Client: What is the target?

Consultant: It is an EfeO-type cupredoxin-like domain-containing protein from Azospirillum, possibly just one domain of it. The site is made almost entirely of loops.

Client: Here is the target sequence: MMSERGFAVGAAVLALWVGTAWAAEVVVEQQNKAFTPPSVTAQVGDTLTFTNGDLYTHNMFSGTLGHEFNLGGQNPGEKKSIRLTKAGTFEVECQIHPRMHLTVTVK

And here is the starting minibinder: QEEEEDAAADLVDDPNATFEEELEKLKRRMRRQFRRRKRQIRRQGEREGYSEEEVERRIAALRKRLKRDFKNDKKIVRKNVGVNEELRRQQQQ

Predicted starting complex, target first:
């Protein structure tokens, strides 16, 4: 009886790990008018999530051709996310603080 | 040079600047951005053979997008000037 449960558990564990490997969340924190980390690598299908640990409201703007967006104002403590649907490299900045700069590479 | 530096400069960097002062910086940046991107649309139209109507349609779409961005960025500037005002008040205690 115990050997049958061990065999079934092994098969179920393999199926679960395959299912959970398809989408990841990449987190970038905003602190002291900077993105942390200042560059990230992700895969198509991943979610890019911005947190704001700063005292200021920021936005997340990309003007890179093919990867344009503006997520609007993000107040301190708020989260905003986007789904990464295209491979490529793009730059994110805050339009209020354009020296805040993040490079995103999507594979 | 000065135009590139202004485009890259942070807003609400001077902790004593008023909302009106920072709003004027935002307006100047938005006007410069509109001029730059309008030139890009026209150059693309020349390369791609777009009609005058198509070019004007793309410029109108750009104007609408930048107007929306300005409206949203204005709210952010107002909030961030308020943060600096609060920090000043705390420093006086």
């Amino acid at each position: 009886m115990m050997s049958e449960r061990g065999f079934a558990v092994g098969a179920a564990v393999l199926a679960l790990w395959v299912g959970t490997a398809w989408a990841a969340e990449v987190v970038v924190e905003q602190q002291n008018k900077a993105f942390t980390p200042p560059s990230v690598t992700a895969q198509v299908g991943d979610t890019l999530t911005f947190t704001n640990g700063d005292l200021y409201t920021h936005n997340m703007f990309s003007g890179t051709l093919g990867h344009e967006f503006n997520l609007g104002g993000q107040n301190p403590g708020e989260k905003k996310s986007i789904r990464l649907t295209k491979a490529g490299t793009f730059e994110v900045e805050c339009q209020i603080h354009p020296r805040m700069h993040l490079t995103v590479t999507v594979k | 040079q000065e135009e590139e530096e202004d485009a890259a400069a942070d807003l609400v960097d001077d902790p004593n600047a008023t909302f009106e002062e920072e709003l004027e910086k935002l307006k100047r940046r938005m006007r410069r951005q509109f001029r730059r991107r309008k030139r890009q649309i026209r150059r693309q139209g020349e390369r791609e053979g777009y009609s005058e109507e198509e070019v004007e349609r793309r410029i109108a779409a750009l104007r609408k997008r930048l107007k929306r961005d300005f409206k949203n960025d204005k709210k952010i500037v107002r909030k961030n000037v308020g943060v600096n005002e609060e920090l000043r008040r705390q420093q006086q205690q």

How do they meet?

Consultant: The binder's third helix runs along target residues including Tyr56, Thr57, Asn59 and Ile96. Its second helix reaches Phe61 and Pro98, while its first helix and the following loop lie near Arg99 and Lys33. All structures and binding effects here are computed, not measured. Each round changes the binder and compares it with the reference, the best design so far.

Client: The first round changes aspartate 69 to histidine and leucine 87 to isoleucine, both in helix 3. Asp69 hydrogen-bonds to target Asn70, and Leu87 grazes target Leu55 and Tyr56.

Consultant: The pair is predicted to destabilize the complex severely. No reliable binding arrangement emerges, so new contacts cannot be read, and either substitution could be responsible.

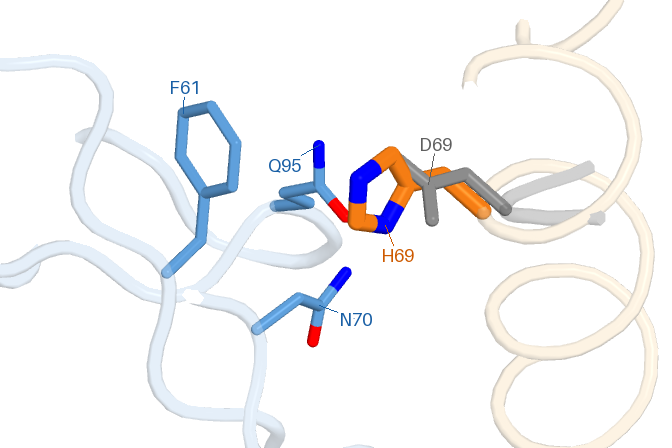
Aspartate 69 to histidine, overlaid on the earlier pose near Phe61, Asn70 and Gln95, with the old side chain gray, the new one orange and target residues blue. Only one of the repeated predictions is pictured each time, with dashes for its possible hydrogen bonds; the text goes by what most predictions agree on, which may be fewer bonds.

Client: What about asparagine 80 to leucine? This helix 3 residue rests against target Tyr56 and hydrogen-bonds to the Thr57 backbone.

Consultant: It is predicted to destabilize the complex greatly, leaving the pose uncertain. Leucine is similar in size, but its side chain cannot hydrogen-bond, which probably matters here.

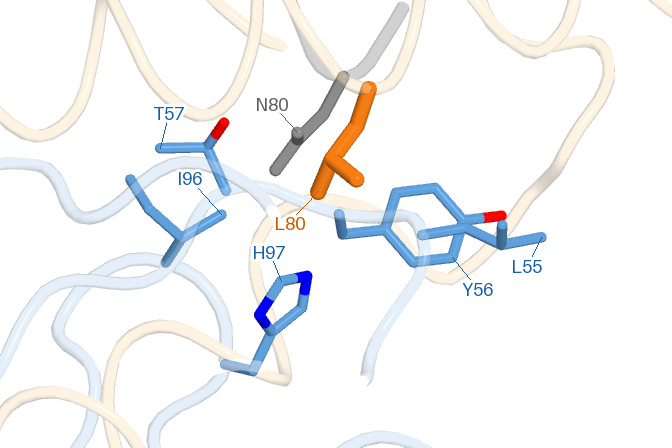
Asparagine 80 to leucine, overlaid on the earlier pose near target Tyr56 and Thr57.

Client: And asparagine 80 to threonine, at that same contact?

Consultant: This too is predicted to destabilize the complex sharply, with no dependable pose. Threonine can hydrogen-bond, but it is shorter and branched, so the backbone contact may need the reach of asparagine's amide.

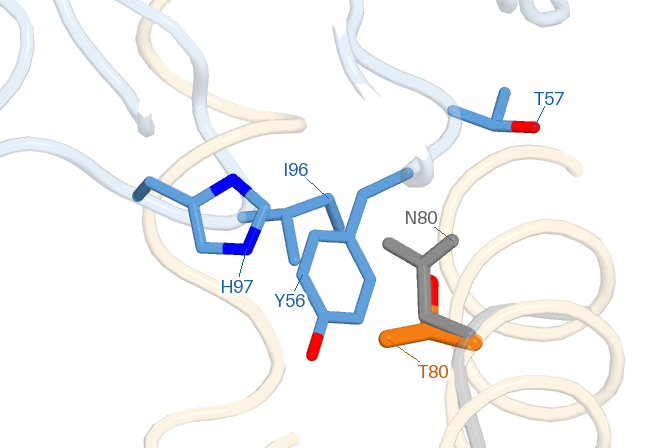
Asparagine 80 to threonine, overlaid on the earlier pose near target Tyr56, Thr57 and Ile96.

Client: Next is glutamine 40 to aspartate. Gln40, in helix 2, has no consistent contact with the target.

Consultant: That is predicted to stabilize the complex, and it becomes the reference. Asp40 lies against target Leu65. Elsewhere, binder Leu11 meets Pro98, Asp13 packs against Lys33, and Asp69 gains a hydrogen bond to Gln95. Aspartate is no natural partner for leucine, so the benefit may come from the whole binder settling differently.

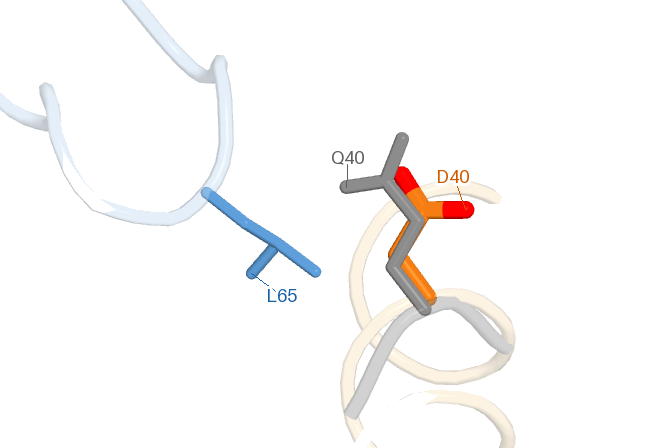
Glutamine 40 to aspartate beside target Leu65, with the old binder overlaid on the new pose.

Client: How does aspartate 13 to glutamate fare? This loop residue packs against target Lys33 and forms a salt bridge with it.

Consultant: The substitution is predicted to destabilize the complex. Glu13 pairs with target Arg99 instead. The charge is the same, so the extra length likely suits Lys33 less well.

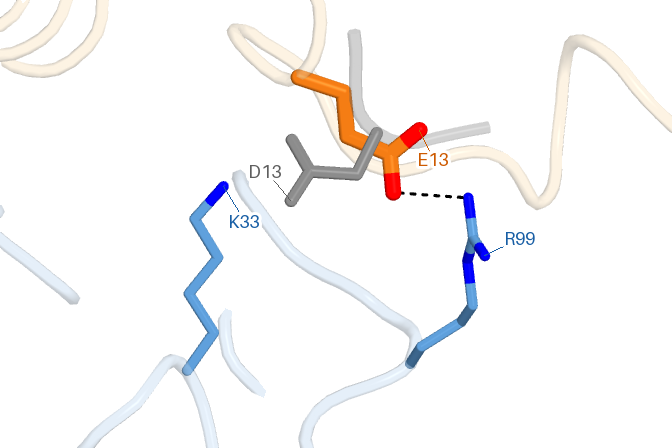
Aspartate 13 to glutamate, with target Lys33 and Arg99.

Client: Now take arginine 47 to glutamate with valine 83 to lysine. Arg47 in helix 2 brushes target Leu65, and Val83 in helix 3 sits against target Tyr56.

Consultant: Together they are predicted to destabilize the complex heavily. Glu47 makes no lasting contact and Lys83 only skims Leu55, while binder Arg29 and Asp69 lose hydrogen bonds to the Ile96 backbone and Gln95, respectively. Losing a nonpolar partner for Tyr56 is a plausible cause, though the charge reversal could contribute.

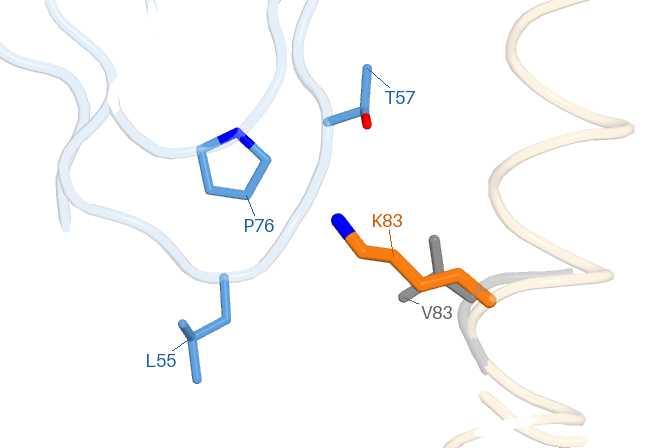
Valine 83 to lysine near target Leu55 and Thr57, with the old binder overlaid on the new pose.

Client: What happens with aspartate 73 to histidine? From helix 3, Asp73 hydrogen-bonds to target Asn59 and touches Gln95 and Ile96.

Consultant: Histidine is predicted to destabilize the complex. It hydrogen-bonds to both Asn59 and Gln95, and binder Gln33 also bonds to Gln95. However, binder Arg29 loses its bond to the Gln95 backbone, and Ile76 leaves target Gly73. The ring may be bulky enough to disturb neighboring contacts.

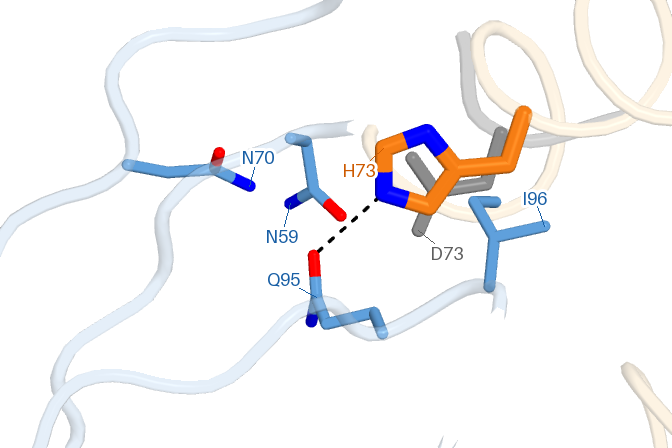
Aspartate 73 to histidine, with target Asn59, Gln95 and Ile96.

Client: This round pairs leucine 26 to phenylalanine with aspartate 69 to serine. Leu26 in helix 2 hardly reaches target Gln95, while Asp69 hydrogen-bonds to Asn70 and Gln95.

Consultant: The combination is predicted to destabilize the complex. Phe26 packs against Gln95 and Ile96, and binder Met30 and Gln33 also engage Gln95. But Ser69 only grazes Asn70, and binder Asp13 and Asp73 lose some packing. Serine may be too short for the old hydrogen bonds, although its effect is not isolated.

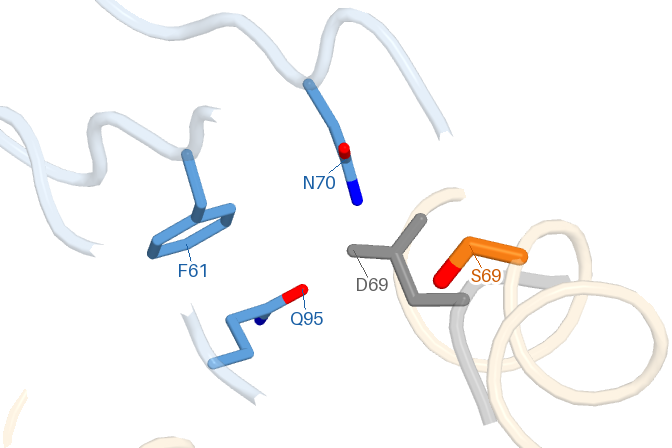
Aspartate 69 to serine, with target Phe61, Asn70 and Gln95.

Client: Suppose we change aspartate 13 to histidine, at the salt bridge with target Lys33.

Consultant: That is predicted to destabilize the complex strongly. His13 scarcely meets Lys33, and binder Asp69 and Asp73 lose contacts with Gln95. A larger, mostly neutral ring seems a poor partner for this lysine.

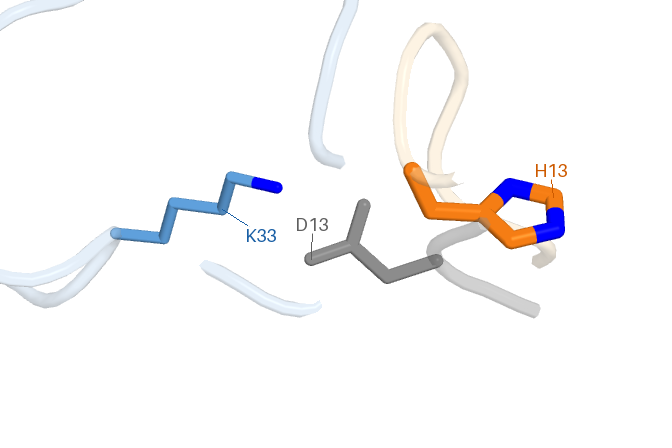
Aspartate 13 to histidine, with target Lys33.

Client: What about arginine 36 to lysine with aspartate 73 to asparagine? Arg36 in helix 2 has no regular target contact, and Asp73 meets target Asn59, Gln95 and Ile96.

Consultant: These are predicted to stabilize the complex, and both join Asp40 in the reference. Lys36 stays clear of the target. Asn73 hydrogen-bonds to Asn59 and Gln95 and still rests on Ile96. Binder Gln33 gains bonds to Glu93 and Gln95, and Leu66 meets Phe61, though Arg29 loses its Gln95 backbone bond. An amide can both donate and accept hydrogen bonds without added bulk, which may suit this spot, but neither substitution can take sole credit.

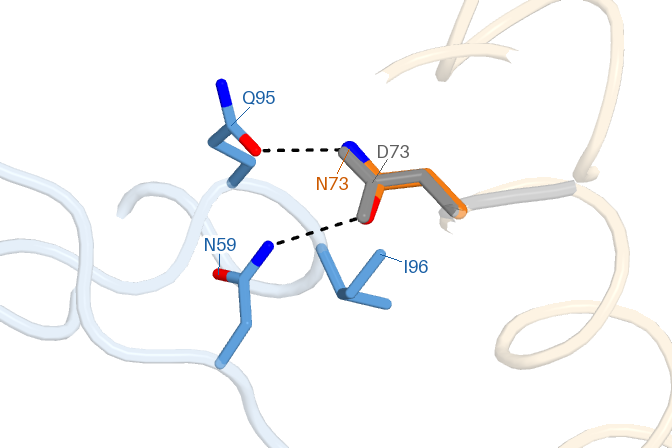
Aspartate 73 to asparagine, with target Asn59, Gln95 and Ile96.

Client: Next come leucine 11 to arginine and arginine 65 to alanine. Leu11 in helix 1 lies against target Pro98 and Arg99, with a backbone hydrogen bond to the latter. Arg65 in helix 3 brushes target Glu68.

Consultant: Predicted stability is about the same, so the reference stands. Arg11 keeps the packing without the hydrogen bond, and Ala65 makes no steady contact. Arginine's long hydrocarbon stem may stand in for leucine.

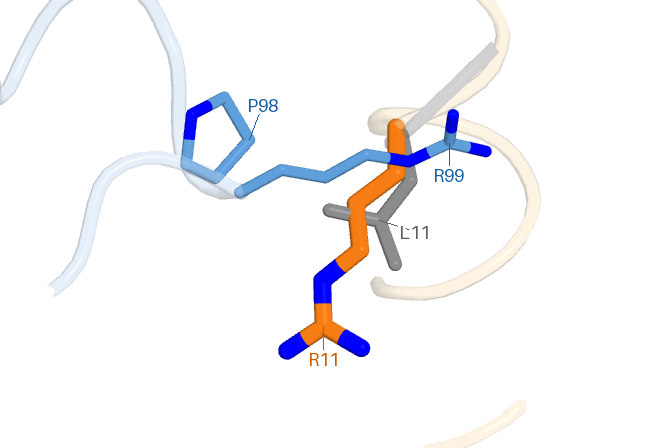
Leucine 11 to arginine, with target Pro98 and Arg99.

Client: And valine 12 to leucine, a loop position without a persistent target contact?

Consultant: It is predicted to leave stability essentially unchanged. Leu12 also stays off the target, so the extra carbon probably has nothing to act on.

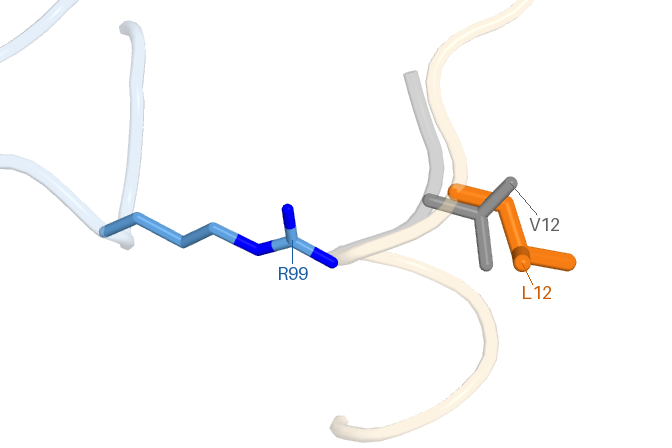
Valine 12 to leucine, with target Arg99.

Client: Consider aspartate 13 to asparagine with leucine 66 to isoleucine. Asp13 has its salt bridge to target Lys33, and Leu66 in helix 3 touches target Phe61.

Consultant: The pair is predicted neither to stabilize nor to destabilize the complex appreciably. Asn13 hydrogen-bonds to Lys33. Ile66 leaves Phe61, but binder Arg37 takes up that contact. Binder Asp69 loses Gln95, while Arg29 regains its backbone. At position 13, a short polar side chain may matter more than charge.

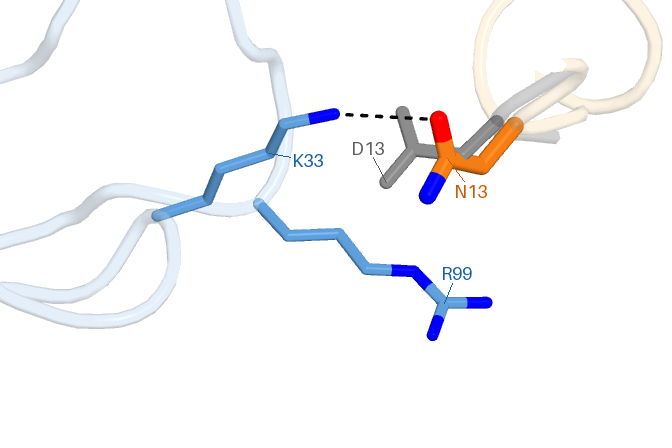
Aspartate 13 to asparagine, with target Lys33 and Arg99.

Client: How about glutamine 33 to asparagine? From helix 2, Gln33 touches target Phe61 and hydrogen-bonds to Glu93 and Gln95.

Consultant: Little change in stability is predicted. The shorter Asn33 only skims Phe61 and Glu93, suggesting that those hydrogen bonds contribute less than their appearance implies.

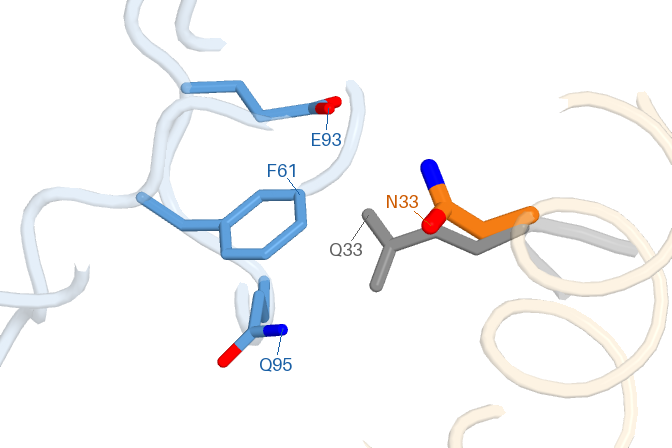
Glutamine 33 to asparagine, with target Phe61, Glu93 and Gln95.

Client: Then there is asparagine 73 to glutamine. Asn73 bonds to target Asn59 and Gln95 and sits on Ile96.

Consultant: This is predicted to destabilize the complex substantially. Gln73 touches the same residues and still bonds to Gln95, but no longer to Asn59. Binder Gln33 loses its Glu93 bond and Asp69 its packing on Gln95, though Arg29 regains the Gln95 backbone. As with histidine, the side chain is probably too large for the space.

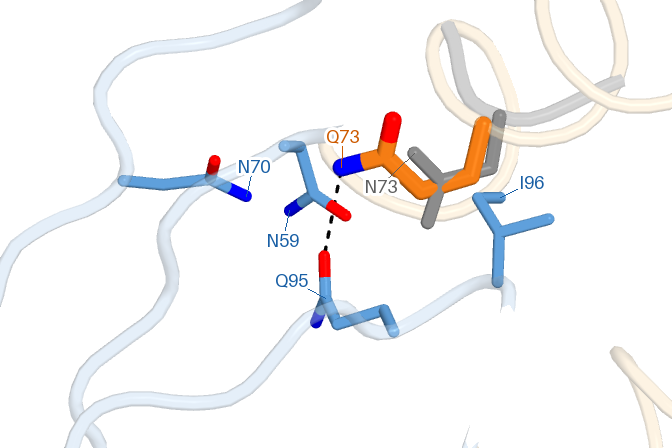
Asparagine 73 to glutamine, with target Asn59, Gln95 and Ile96.

Client: What of leucine 26 to isoleucine with isoleucine 41 to glutamate, both in helix 2? Leu26 lightly touches target Gln95 and Ile96, and Ile41 grazes target Leu65.

Consultant: The complex is predicted to be about as stable as before. Ile26 packs against Ile96 and Glu41 against Leu65, though near the like-charged target Glu68. Contacts around Phe61 and Gln95 reshuffle, and the gains and losses may cancel.

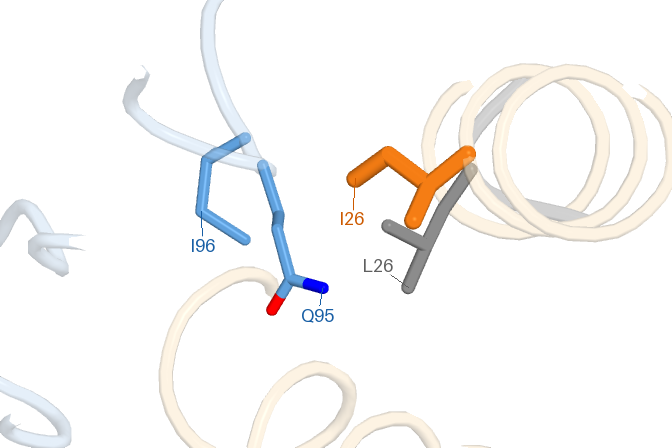
Leucine 26 to isoleucine, with target Gln95 and Ile96.

Client: And arginine 37 to glutamine, where helix 2 lies against target Gly63?

Consultant: Predicted stability holds roughly level. Gln37 keeps that contact, so the positive charge appears dispensable.

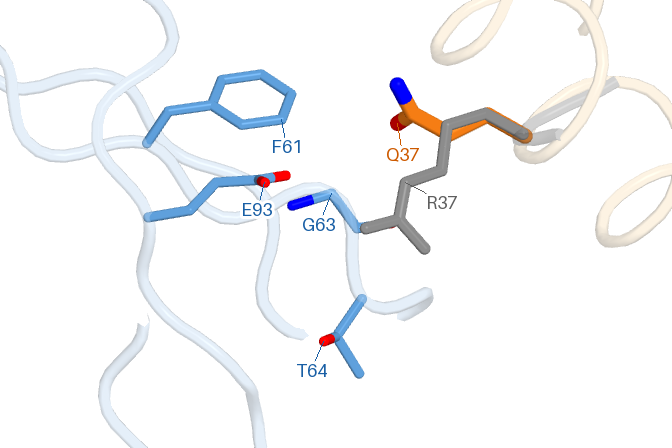
Arginine 37 to glutamine, with target Phe61, Gly63 and Glu93.

Client: Another round combines aspartate 40 to isoleucine and isoleucine 41 to phenylalanine. Asp40 rests on target Leu65, which Ile41 only brushes.

Consultant: No real difference in stability is predicted, so the reference stays. Both new side chains pack against Leu65. Nonpolar partners should suit a leucine, and the contacts do not explain why they bring no gain.

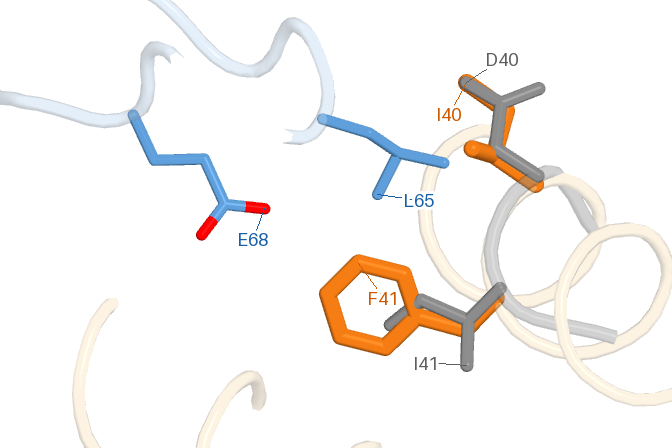
Aspartate 40 to isoleucine and isoleucine 41 to phenylalanine, with target Leu65 and Glu68.

Client: What about arginine 65 to tyrosine with asparagine 80 to isoleucine? Arg65 grazes target Glu68, while Asn80 meets target Tyr56 and bonds to the Thr57 backbone.

Consultant: They are predicted to destabilize the complex drastically, and no trustworthy pose remains. Losing Asn80 is the likelier cause, given the leucine and threonine results, but Tyr65 could add to it.

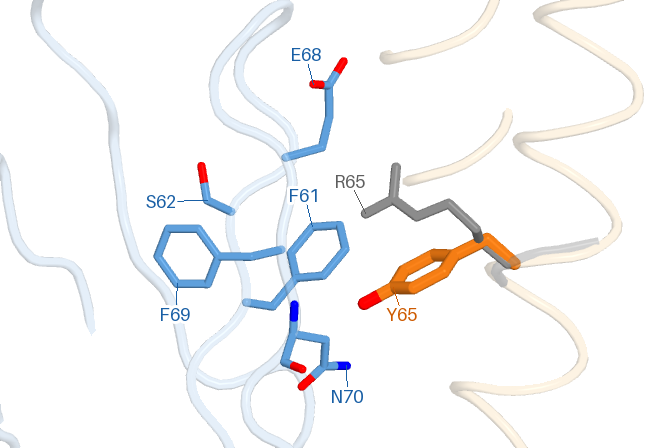
Arginine 65 to tyrosine, overlaid on the earlier pose near target Phe61, Glu68 and Asn70.

Client: Which design comes out best overall?

Consultant: The one carrying glutamine 40 to aspartate, arginine 36 to lysine and aspartate 73 to asparagine. It is predicted to form a far more stable complex than the start, with a confidently modelled interface.

Its sequence is: QEEEEDAAADLVDDPNATFEEELEKLKRRMRRQFRKRKRDIRRQGEREGYSEEEVERRIAALRKRLKRDFKNNKKIVRKNVGVNEELRRQQQQ

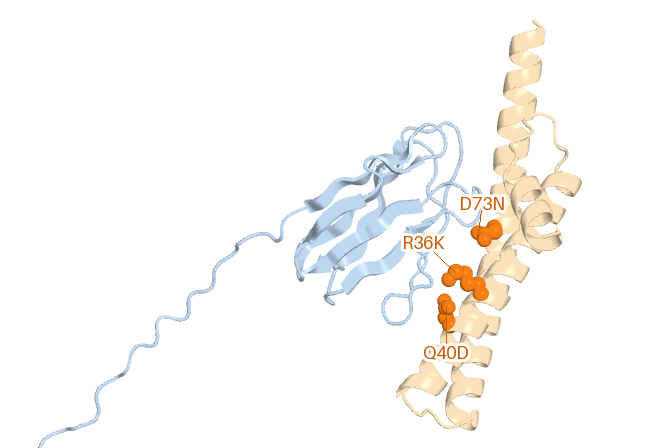
The whole final complex, with the target pale blue, the binder pale orange and side chains that differ from the start as orange spheres.

Client: So what does this target want from a binder?

Consultant: The predictions favor an interface carried by helix 3. Binder Asn80 supplies an amide for the target's Thr57 backbone, and position 73 suits a compact amide among target Asn59, Gln95 and Ile96. Binder Val83 against Tyr56 and Asp69 bonding to Asn70 and Gln95 look worth keeping, though they change only in paired substitutions. Binder Ile76, Val77, Lys79 and Asn84 complete that face but are untested.

In the binder's loop, position 13 favors aspartate, or apparently asparagine, facing target Lys33. Position 40 does better with aspartate than glutamine beside target Leu65, while positions 11, 12, 26, 33, 37 and 41 tolerate some variation.

The predictions argue against replacing Asn80 with a nonpolar or short, branched residue, and against larger side chains at 13 or 73, even when the chemistry is similar.